# Designing a nanobody against a DUF1905 protein

A bulky tryptophan sits on one of the strands of our target, a DUF1905 domain-containing protein from Actinomycetes. Around it lie helices rich in charged residues and a loop carrying valine, proline and isoleucine.

The target sequence: MTYELRLPADFGDYAWEVEAKGWFPADVTAPDGTTYRVTFYDPVRLRHDVEADLAAGRTVPIARLIVVERVTADHMARAVARLPESFFR

The starting binder, a 125-residue nanobody: QVQLVESGGGLVQAGGSLRLSCAASGRTFFIYAMGWFRQAPGKEREFVAAIKWITGSTYYADSVKGRFTISRDNAKNTVYLQMNSLKPEDTAVYYCAANEDSSYDLPNPSAYNYWGQGTQVTVSS

Backbone model:
Amino acid sequence: MTYELRLPADFGDYAWEVEAKGWFPADVTAPDGTTYRVTFYDPVRLRHDVEADLAAGRTVPIARLIVVERVTADHMARAVARLPESFFR
Amino acid sequence: QVQLVESGGGLVQAGGSLRLSCAASGRTFFIYAMGWFRQAPGKEREFVAAIKWITGSTYYADSVKGRFTISRDNAKNTVYLQMNSLKPEDTAVYYCAANEDSSYDLPNPSAYNYWGQGTQVTVSS
């Protein structure tokens, strides 16, 4: 039994924009129907976002962070399929 | 498209408190940051506070630091502005705004793609 990535029905219309921006908040559904909120980042965008806040003296807590090479439907789905059950507890 | 609806404005005596809410609906997956701005009659719209959606990082105008707190509830797609120790100079229409792009100039109103209709806050002496 595996977790399932949930993307909006119209994701294909703006998938190129998501990949270019390098981050996407998404829902992941457990087999029992529980939905978890995760945040995907590519490494370039993650560094960019945290660097500015850290330079300003702020701590950057990011819950349920999943780093992928590219923020595309394929990369996100593969990452979710490989998550250990302990990732959500 | 994102729609923003403010609530919680009203009349309050100086020293009092109010809590504003802003509920976002529509294509909210792309919200990067949300903010509050205010405009008093005859004045320019000014930045009050902003919060980054994912990181929770907060930003405040100097005039409200220590008195106002911005917070969010991701599950409800809602941002709040808790306003304490209110002063007559806080009287204004308060606007909620949302940024879908990754602009880092969050105090700049040009960084925001969507705006609410505004809610009146009046602080009496």

Every structure and binding outcome here is computed by a model rather than measured. Numbering runs sequentially along each chain, not by an antibody scheme, and CDR1 to CDR3 are the nanobody's binding loops. Each mutant is built on the best design so far, the current lead. At first that is the starting binder, which the model cannot place reliably on the target.

1. With tyrosine in place of Phe30 in CDR1, plus glutamine for Glu100 and asparagine for Ser102 in CDR3, the binder is predicted to match the current lead. It still has no dependable pose, so there are no contacts to interpret. The starting sequence stays.

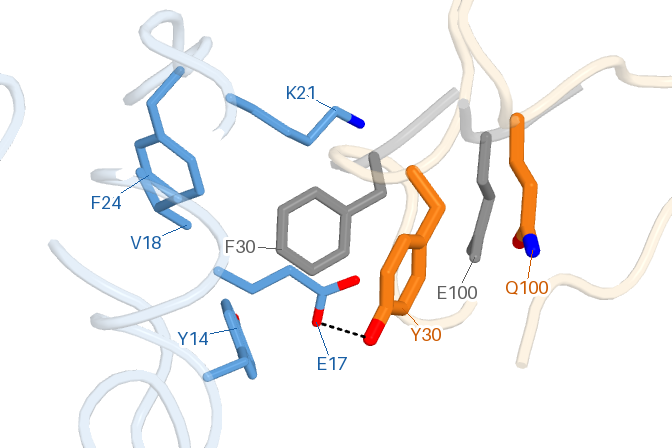
Tyr30 and Gln100 near target Tyr14, Glu17 and Lys21, with old side chains gray, new ones orange and target residues blue. These views use one predicted model apiece and draw its polar contacts as dashes; some don't hold up in repeat predictions, and the text doesn't count them.

2. Following the substitution of histidine for Phe29 in CDR1, the binder is expected to hold the target more tightly. A credible pose appears, with His29 against target Tyr14 and Phe24. A smaller, more polar ring may suit this spot, though there is no earlier pose to compare. His29 is carried forward.

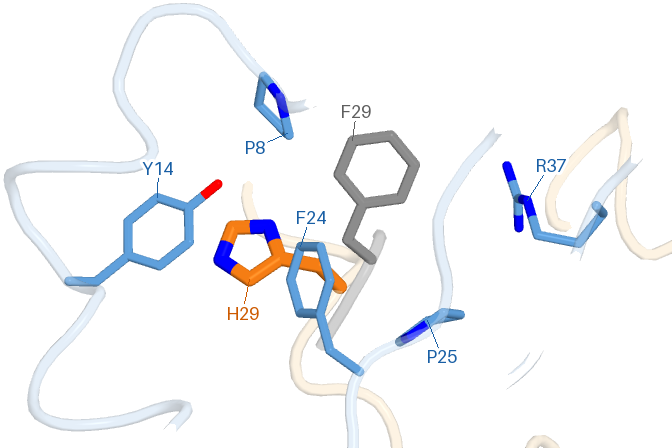
Histidine replacing Phe29, near target Pro8, Tyr14 and Phe24.

3. Introduce tryptophan in place of Ser57 in CDR2 and you get no real shift in predicted binding. Serine hydrogen-bonds to target Asp53, whereas tryptophan rests on target Arg58 and bonds to the backbone of Thr59. Nearby contacts reshuffle, and the gains and losses appear to cancel. Ser57 stays.

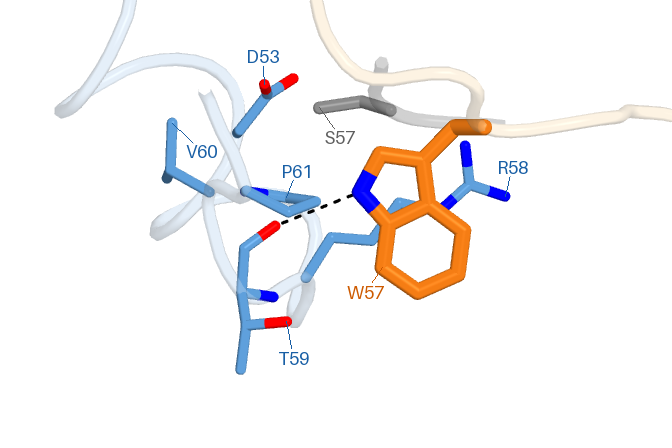
Tryptophan replacing Ser57, near target Asp53, Arg58 and Thr59.

4. Histidine in place of Ser102 is expected to weaken binding. The serine has no lasting contact with the target, yet the mutant loses its reliable pose. The contacts offer no explanation, and the lead is unchanged.

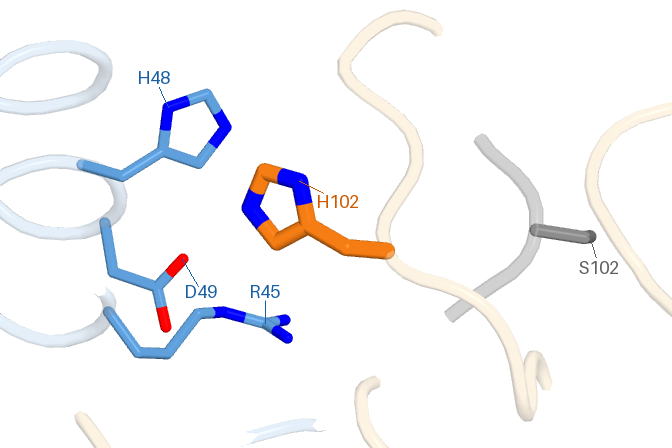
Histidine replacing Ser102, laid onto the earlier pose near target Arg45, His48 and Asp49.

5. A note on lysine in place of Glu100: predicted affinity stays about where it is. Glutamate's backbone hydrogen bond to target Lys21 gives way to a salt bridge with target Glu17. Meanwhile, binder Arg27 leaves Glu17 for target Asp10 and Asp13, so charge pairs seem to be rearranged with little net benefit. Glu100 stays.

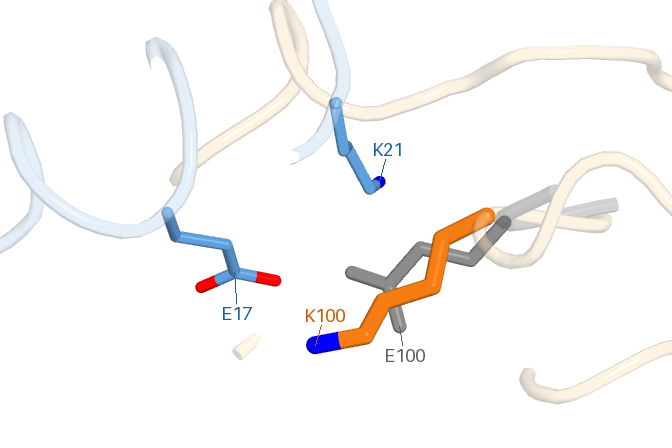
Lysine replacing Glu100, near target Glu17 and Lys21.

6. Glutamate in place of Thr55 in CDR2 is expected to lower affinity. Threonine nestles against Val60 and Ile62 in the target's loop, and with glutamate the pose becomes uncertain. A charge is probably costly beside these greasy side chains. The substitution is dropped.

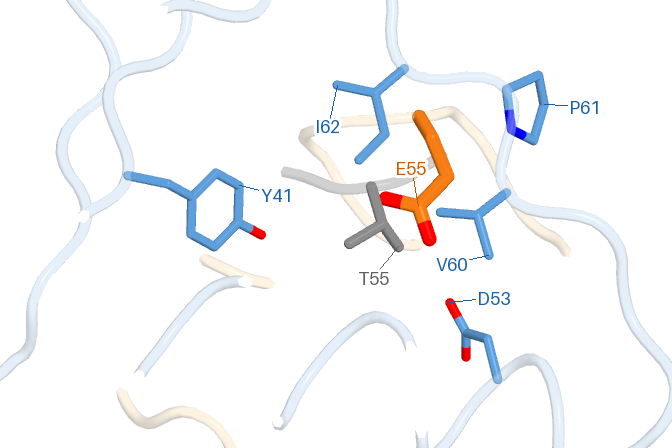
Glutamate replacing Thr55, near target Val60, Pro61 and Ile62.

7. With leucine in place of Lys52 in CDR2, the binder is predicted to underperform the current lead. Lysine forms a salt bridge with Asp53 on a target helix, which leucine cannot do. The model no longer settles on a pose, suggesting that this charge pair is an anchor. Lys52 stays.

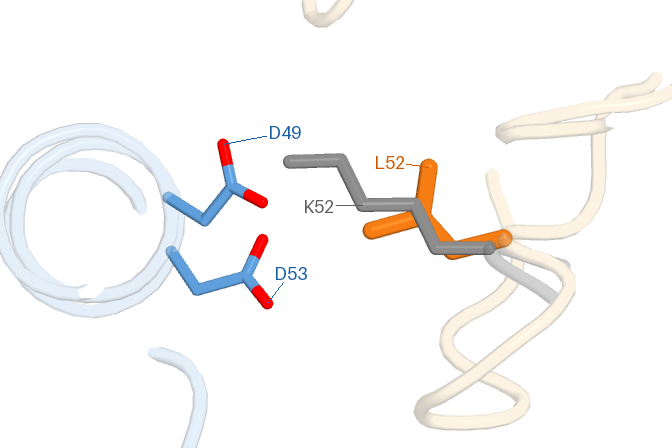
Leucine replacing Lys52, near target Asp49 and Asp53.

8. Following the substitution of leucine for Ser57, the modelled binder grips the target more tightly. It trades serine's hydrogen bond to target Asp53 for packing against Asp53, Arg58, Val60 and Pro61. Leucine apparently fits the nonpolar part of this loop in a way the bulkier tryptophan does not. Leu57 joins the lead.

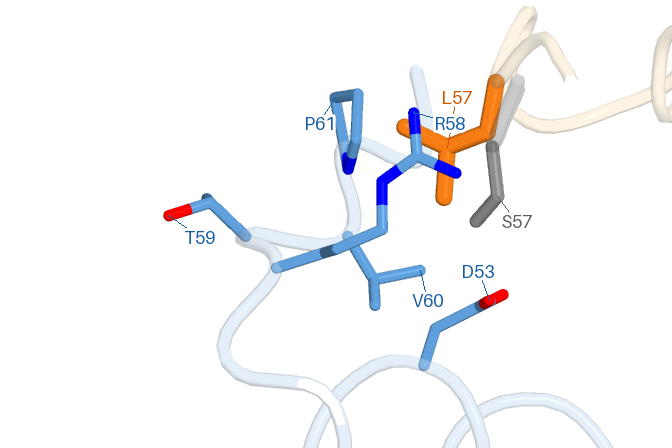
Leucine replacing Ser57, near target Asp53, Arg58, Val60 and Pro61.

9. Introduce isoleucine in place of Phe30, asparagine for Thr55 and threonine for Tyr104 in CDR3, and predicted binding declines. Phe30 lies across target Tyr14, Glu17, Val18 and Lys21, while isoleucine only grazes Glu17 and Lys21. Asn55 loosens the contact with target Val60. Thr104 meets target Ala52 but gives up tyrosine's hydrogen bonds to Asp49 and the His48 backbone. Any of these losses could be responsible, and none of the substitutions is kept.

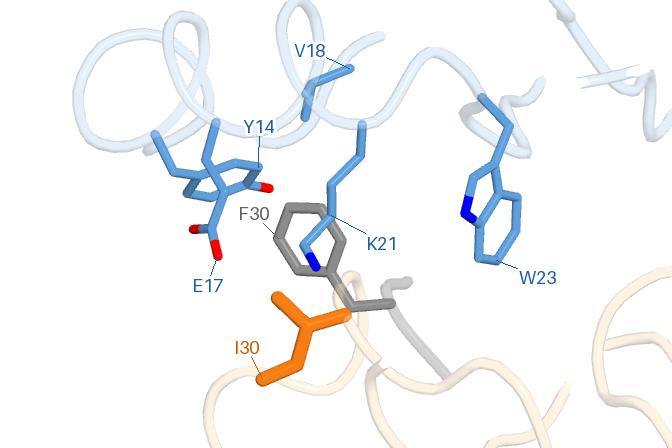
Isoleucine replacing Phe30, near target Tyr14, Glu17, Val18 and Lys21.

10. Phenylalanine in place of Thr55 is expected to weaken binding. The ring reaches target Tyr41 and Ile62 instead of Val60, while binder Leu57 loses touch with target Asp53 and binder Tyr104 loses its bond to target Asp49. The extra bulk may nudge the nanobody out of position. Thr55 stays.

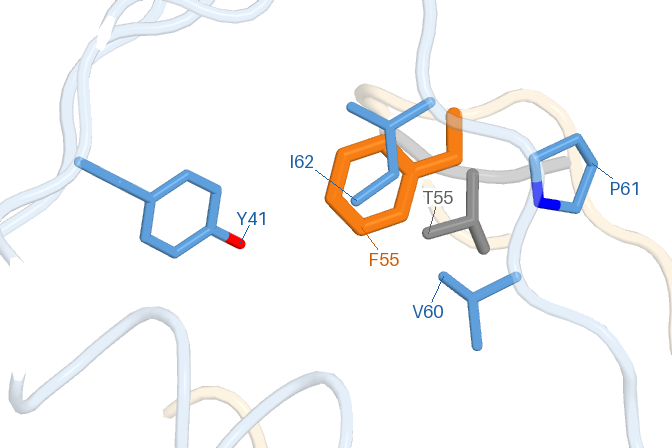
Phenylalanine replacing Thr55, near target Tyr41, Val60 and Ile62.

11. Consider arginine in place of His29, lysine for Phe30 and glutamate for Tyr104: predicted affinity improves. Arg29 keeps histidine's packing on target Pro8 and Phe24, adds packing and a backbone hydrogen bond at Pro25, and forms a salt bridge with Asp27, despite the target's positive Arg37 nearby. Lys30 swaps broad packing for a salt bridge with target Glu17, and binder Arg27 moves from Glu17 to target Asp10 and Asp13. Glu104 loses tyrosine's hydrogen bonds and only brushes target His48 and Ala52. Matching a positive CDR1 to these acidic residues plausibly helps, but no single substitution can take the credit. All three are carried forward.

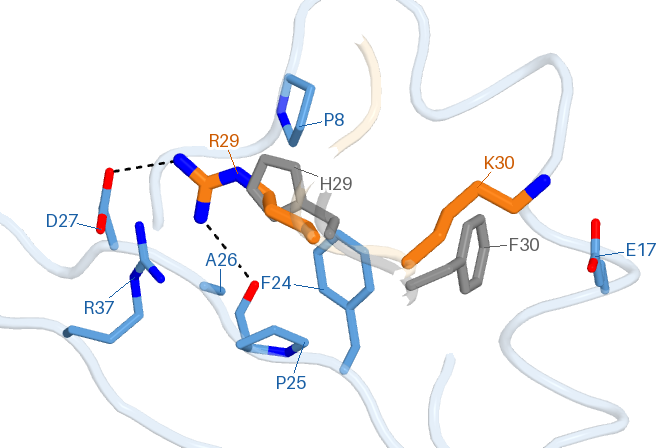
Arginine replacing His29 and lysine replacing Phe30, near target Glu17, Phe24, Pro25 and Asp27.

12. Threonine in place of Ile54 in CDR2 is expected to lower affinity. Isoleucine covers Trp23, Pro25 and Thr39 on the target's strands, whereas threonine misses Pro25. The smaller, more polar side chain likely fills this patch less well, and the lead keeps Ile54.

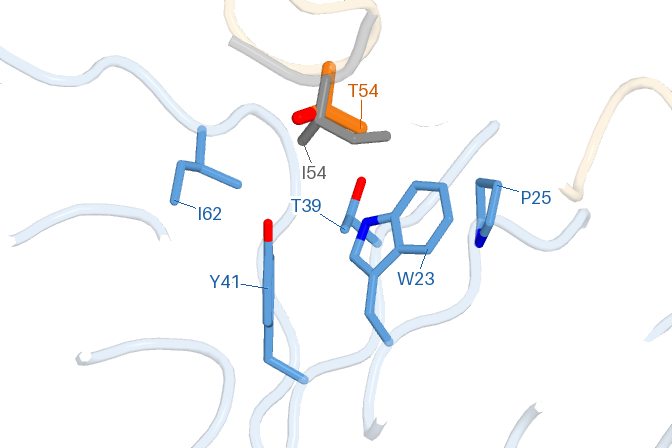
Threonine replacing Ile54, near target Trp23, Pro25 and Thr39.

13. With asparagine in place of Asp101 in CDR3, the binder is predicted to match the current lead. Aspartate has a salt bridge with target Lys21 and a backbone hydrogen bond to target Arg45, while asparagine makes no persistent contact. Those interactions seem to be worth little here. Asp101 stays.

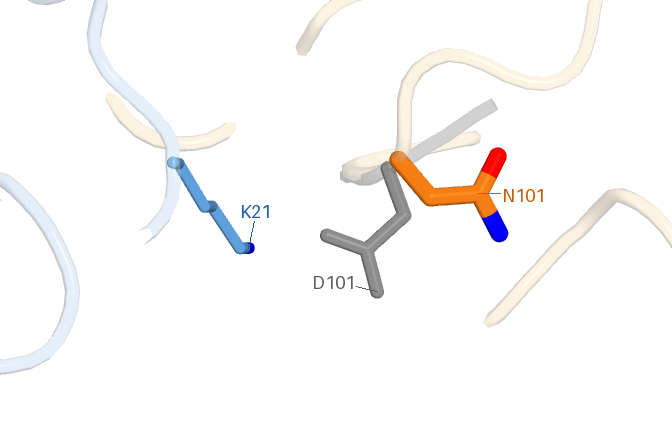
Asparagine replacing Asp101, near target Lys21.

14. Following the substitution of isoleucine for Thr55, the binder is expected to bind far less tightly. Threonine touches target Val60, so a greasier residue looks sensible, but the mutant has no trustworthy pose. With glutamate and phenylalanine also faring worse, the position may need threonine's compact shape or its hydroxyl. Thr55 stays.

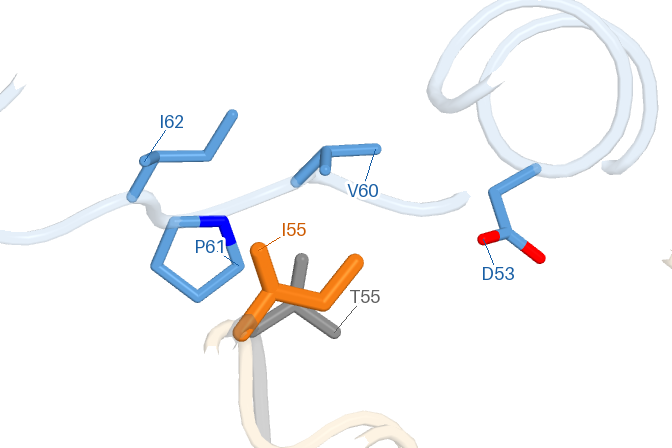
Isoleucine replacing Thr55, laid onto the earlier pose near target Val60, Pro61 and Ile62.

15. Introduce asparagine in place of Ser103 in CDR3 and predicted binding hardly shifts. Serine only skims target His48 and Asp49, and asparagine holds no regular contact. The position appears peripheral, and the lead is unchanged.

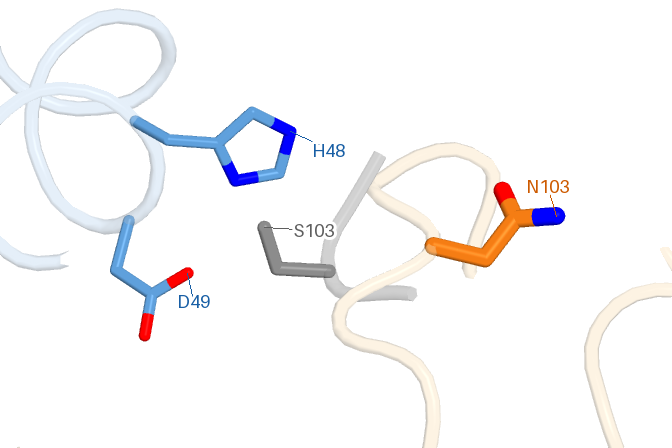
Asparagine replacing Ser103, near target His48 and Asp49.

16. Valine in place of Ile31 in CDR1 is expected to leave binding as is. Both side chains make only glancing contact with target Trp23, so trimming one carbon probably costs little. Ile31 stays.

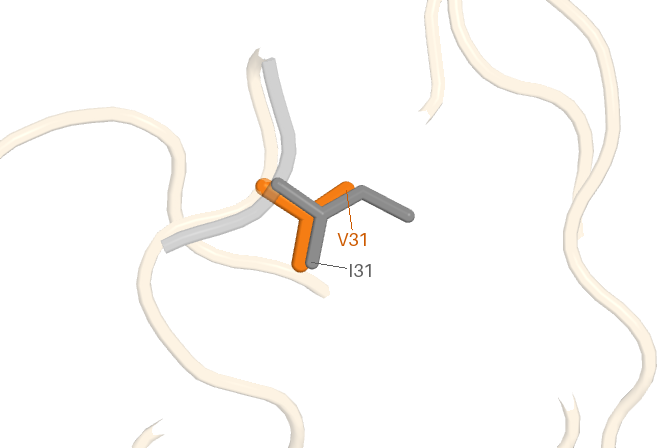
Valine replacing Ile31, with no target residue close enough to draw.

17. As for leucine in place of Glu100, predicted affinity improves. Glutamate pairs with target Lys21 but also sits near the like-charged Glu17. Leucine removes both interactions and hydrogen-bonds to Lys21 through its backbone. Binder Lys30 now reaches target Tyr14, and binder Ser102 bonds to target Trp23. Relief of repulsion may contribute, but lysine here brought no gain in an earlier lead, so the neighbors' new contacts may matter too. Leu100 is kept.

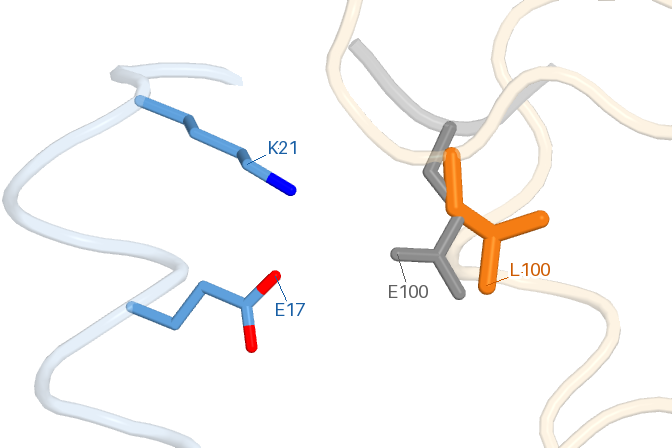
Leucine replacing Glu100, near target Glu17 and Lys21.

18. Phenylalanine in place of Arg29, restoring the starting residue, is expected to lower affinity sharply. The ring keeps contact with target Phe24 but turns toward Tyr14, Glu17 and Val18, abandoning Pro8, Pro25 and the Asp27 salt bridge. Binder Arg27 also loses target Asp10 and Asp13. Since histidine beats phenylalanine here too, a polar side chain seems to help seat CDR1. Arg29 stays.

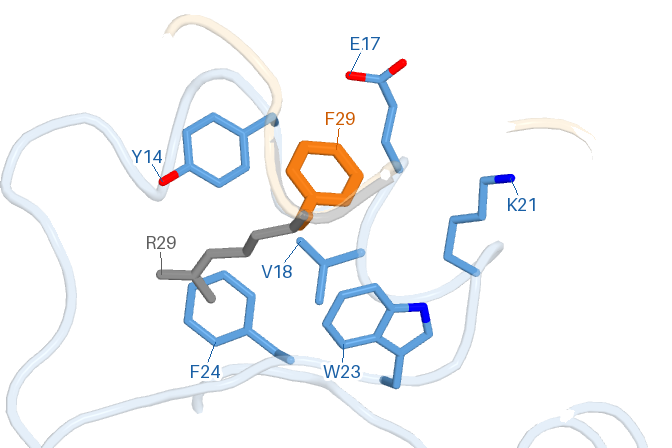
Phenylalanine replacing Arg29, with the old binder laid onto the new pose near target Tyr14, Glu17, Val18 and Phe24.

19. With histidine in place of Ser102, the binder is predicted to outperform the current lead. Serine offers a hydrogen bond to target Trp23, while histidine packs among Lys21, Trp23, Arg45 and Asp49 and hydrogen-bonds to Asp49. The same substitution fares worse in mutant 4, so the intervening changes, perhaps those in CDR3, seem to let the ring fit. His102 is kept.

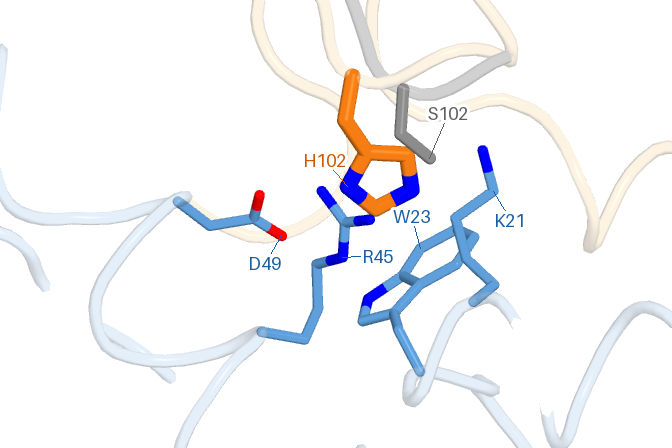
Histidine replacing Ser102, near target Lys21, Trp23, Arg45 and Asp49.

That last mutant is the best design overall. It carries Arg29, Lys30, Leu57, Leu100, His102 and Glu104, has a confidently modelled interface, and is predicted to bind far better than the starting nanobody.

The final sequence: QVQLVESGGGLVQAGGSLRLSCAASGRTRKIYAMGWFRQAPGKEREFVAAIKWITGLTYYADSVKGRFTISRDNAKNTVYLQMNSLKPEDTAVYYCAANLDHSEDLPNPSAYNYWGQGTQVTVSS

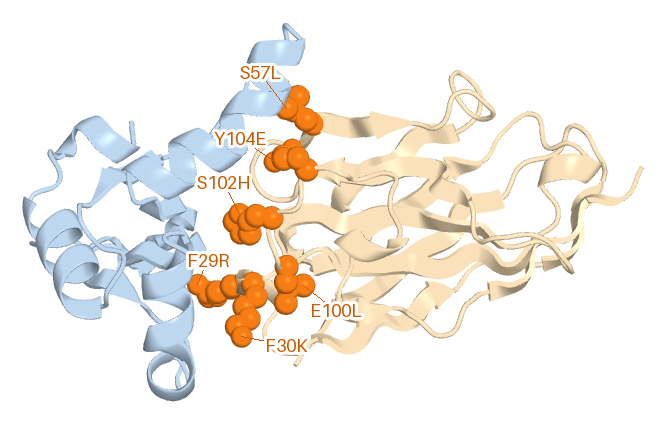
The final complex, with the target pale blue, the binder pale orange and side chains that differ from the start as orange spheres.

What does this target want from a binder? In CDR1, the predictions favor positive side chains facing its acidic residues: Arg27 at target Asp10 and Asp13, Lys30 at target Glu17, and especially Arg29, which both packs on target Phe24 and pairs with Asp27.

In CDR2, they favor a lysine at 52 for target Asp53 and well-sized side chains around it: isoleucine at 54 over target Trp23 and Pro25, threonine at 55 beside target Val60, and leucine at 57 along the same loop. In CDR3, they favor leucine at 100 and, once the other substitutions are present, histidine at 102 between target Trp23 and Asp49.

Binder positions 31, 101 and 103 tolerate the conservative substitutions tried. Glu104 is never tested alone and sits near the target's negative Asp49 and Asp53, so its value is uncertain. The predictions argue against phenylalanine at 29, losing the charge at 52, a smaller polar residue at 54, and a charged or bulkier one at 55.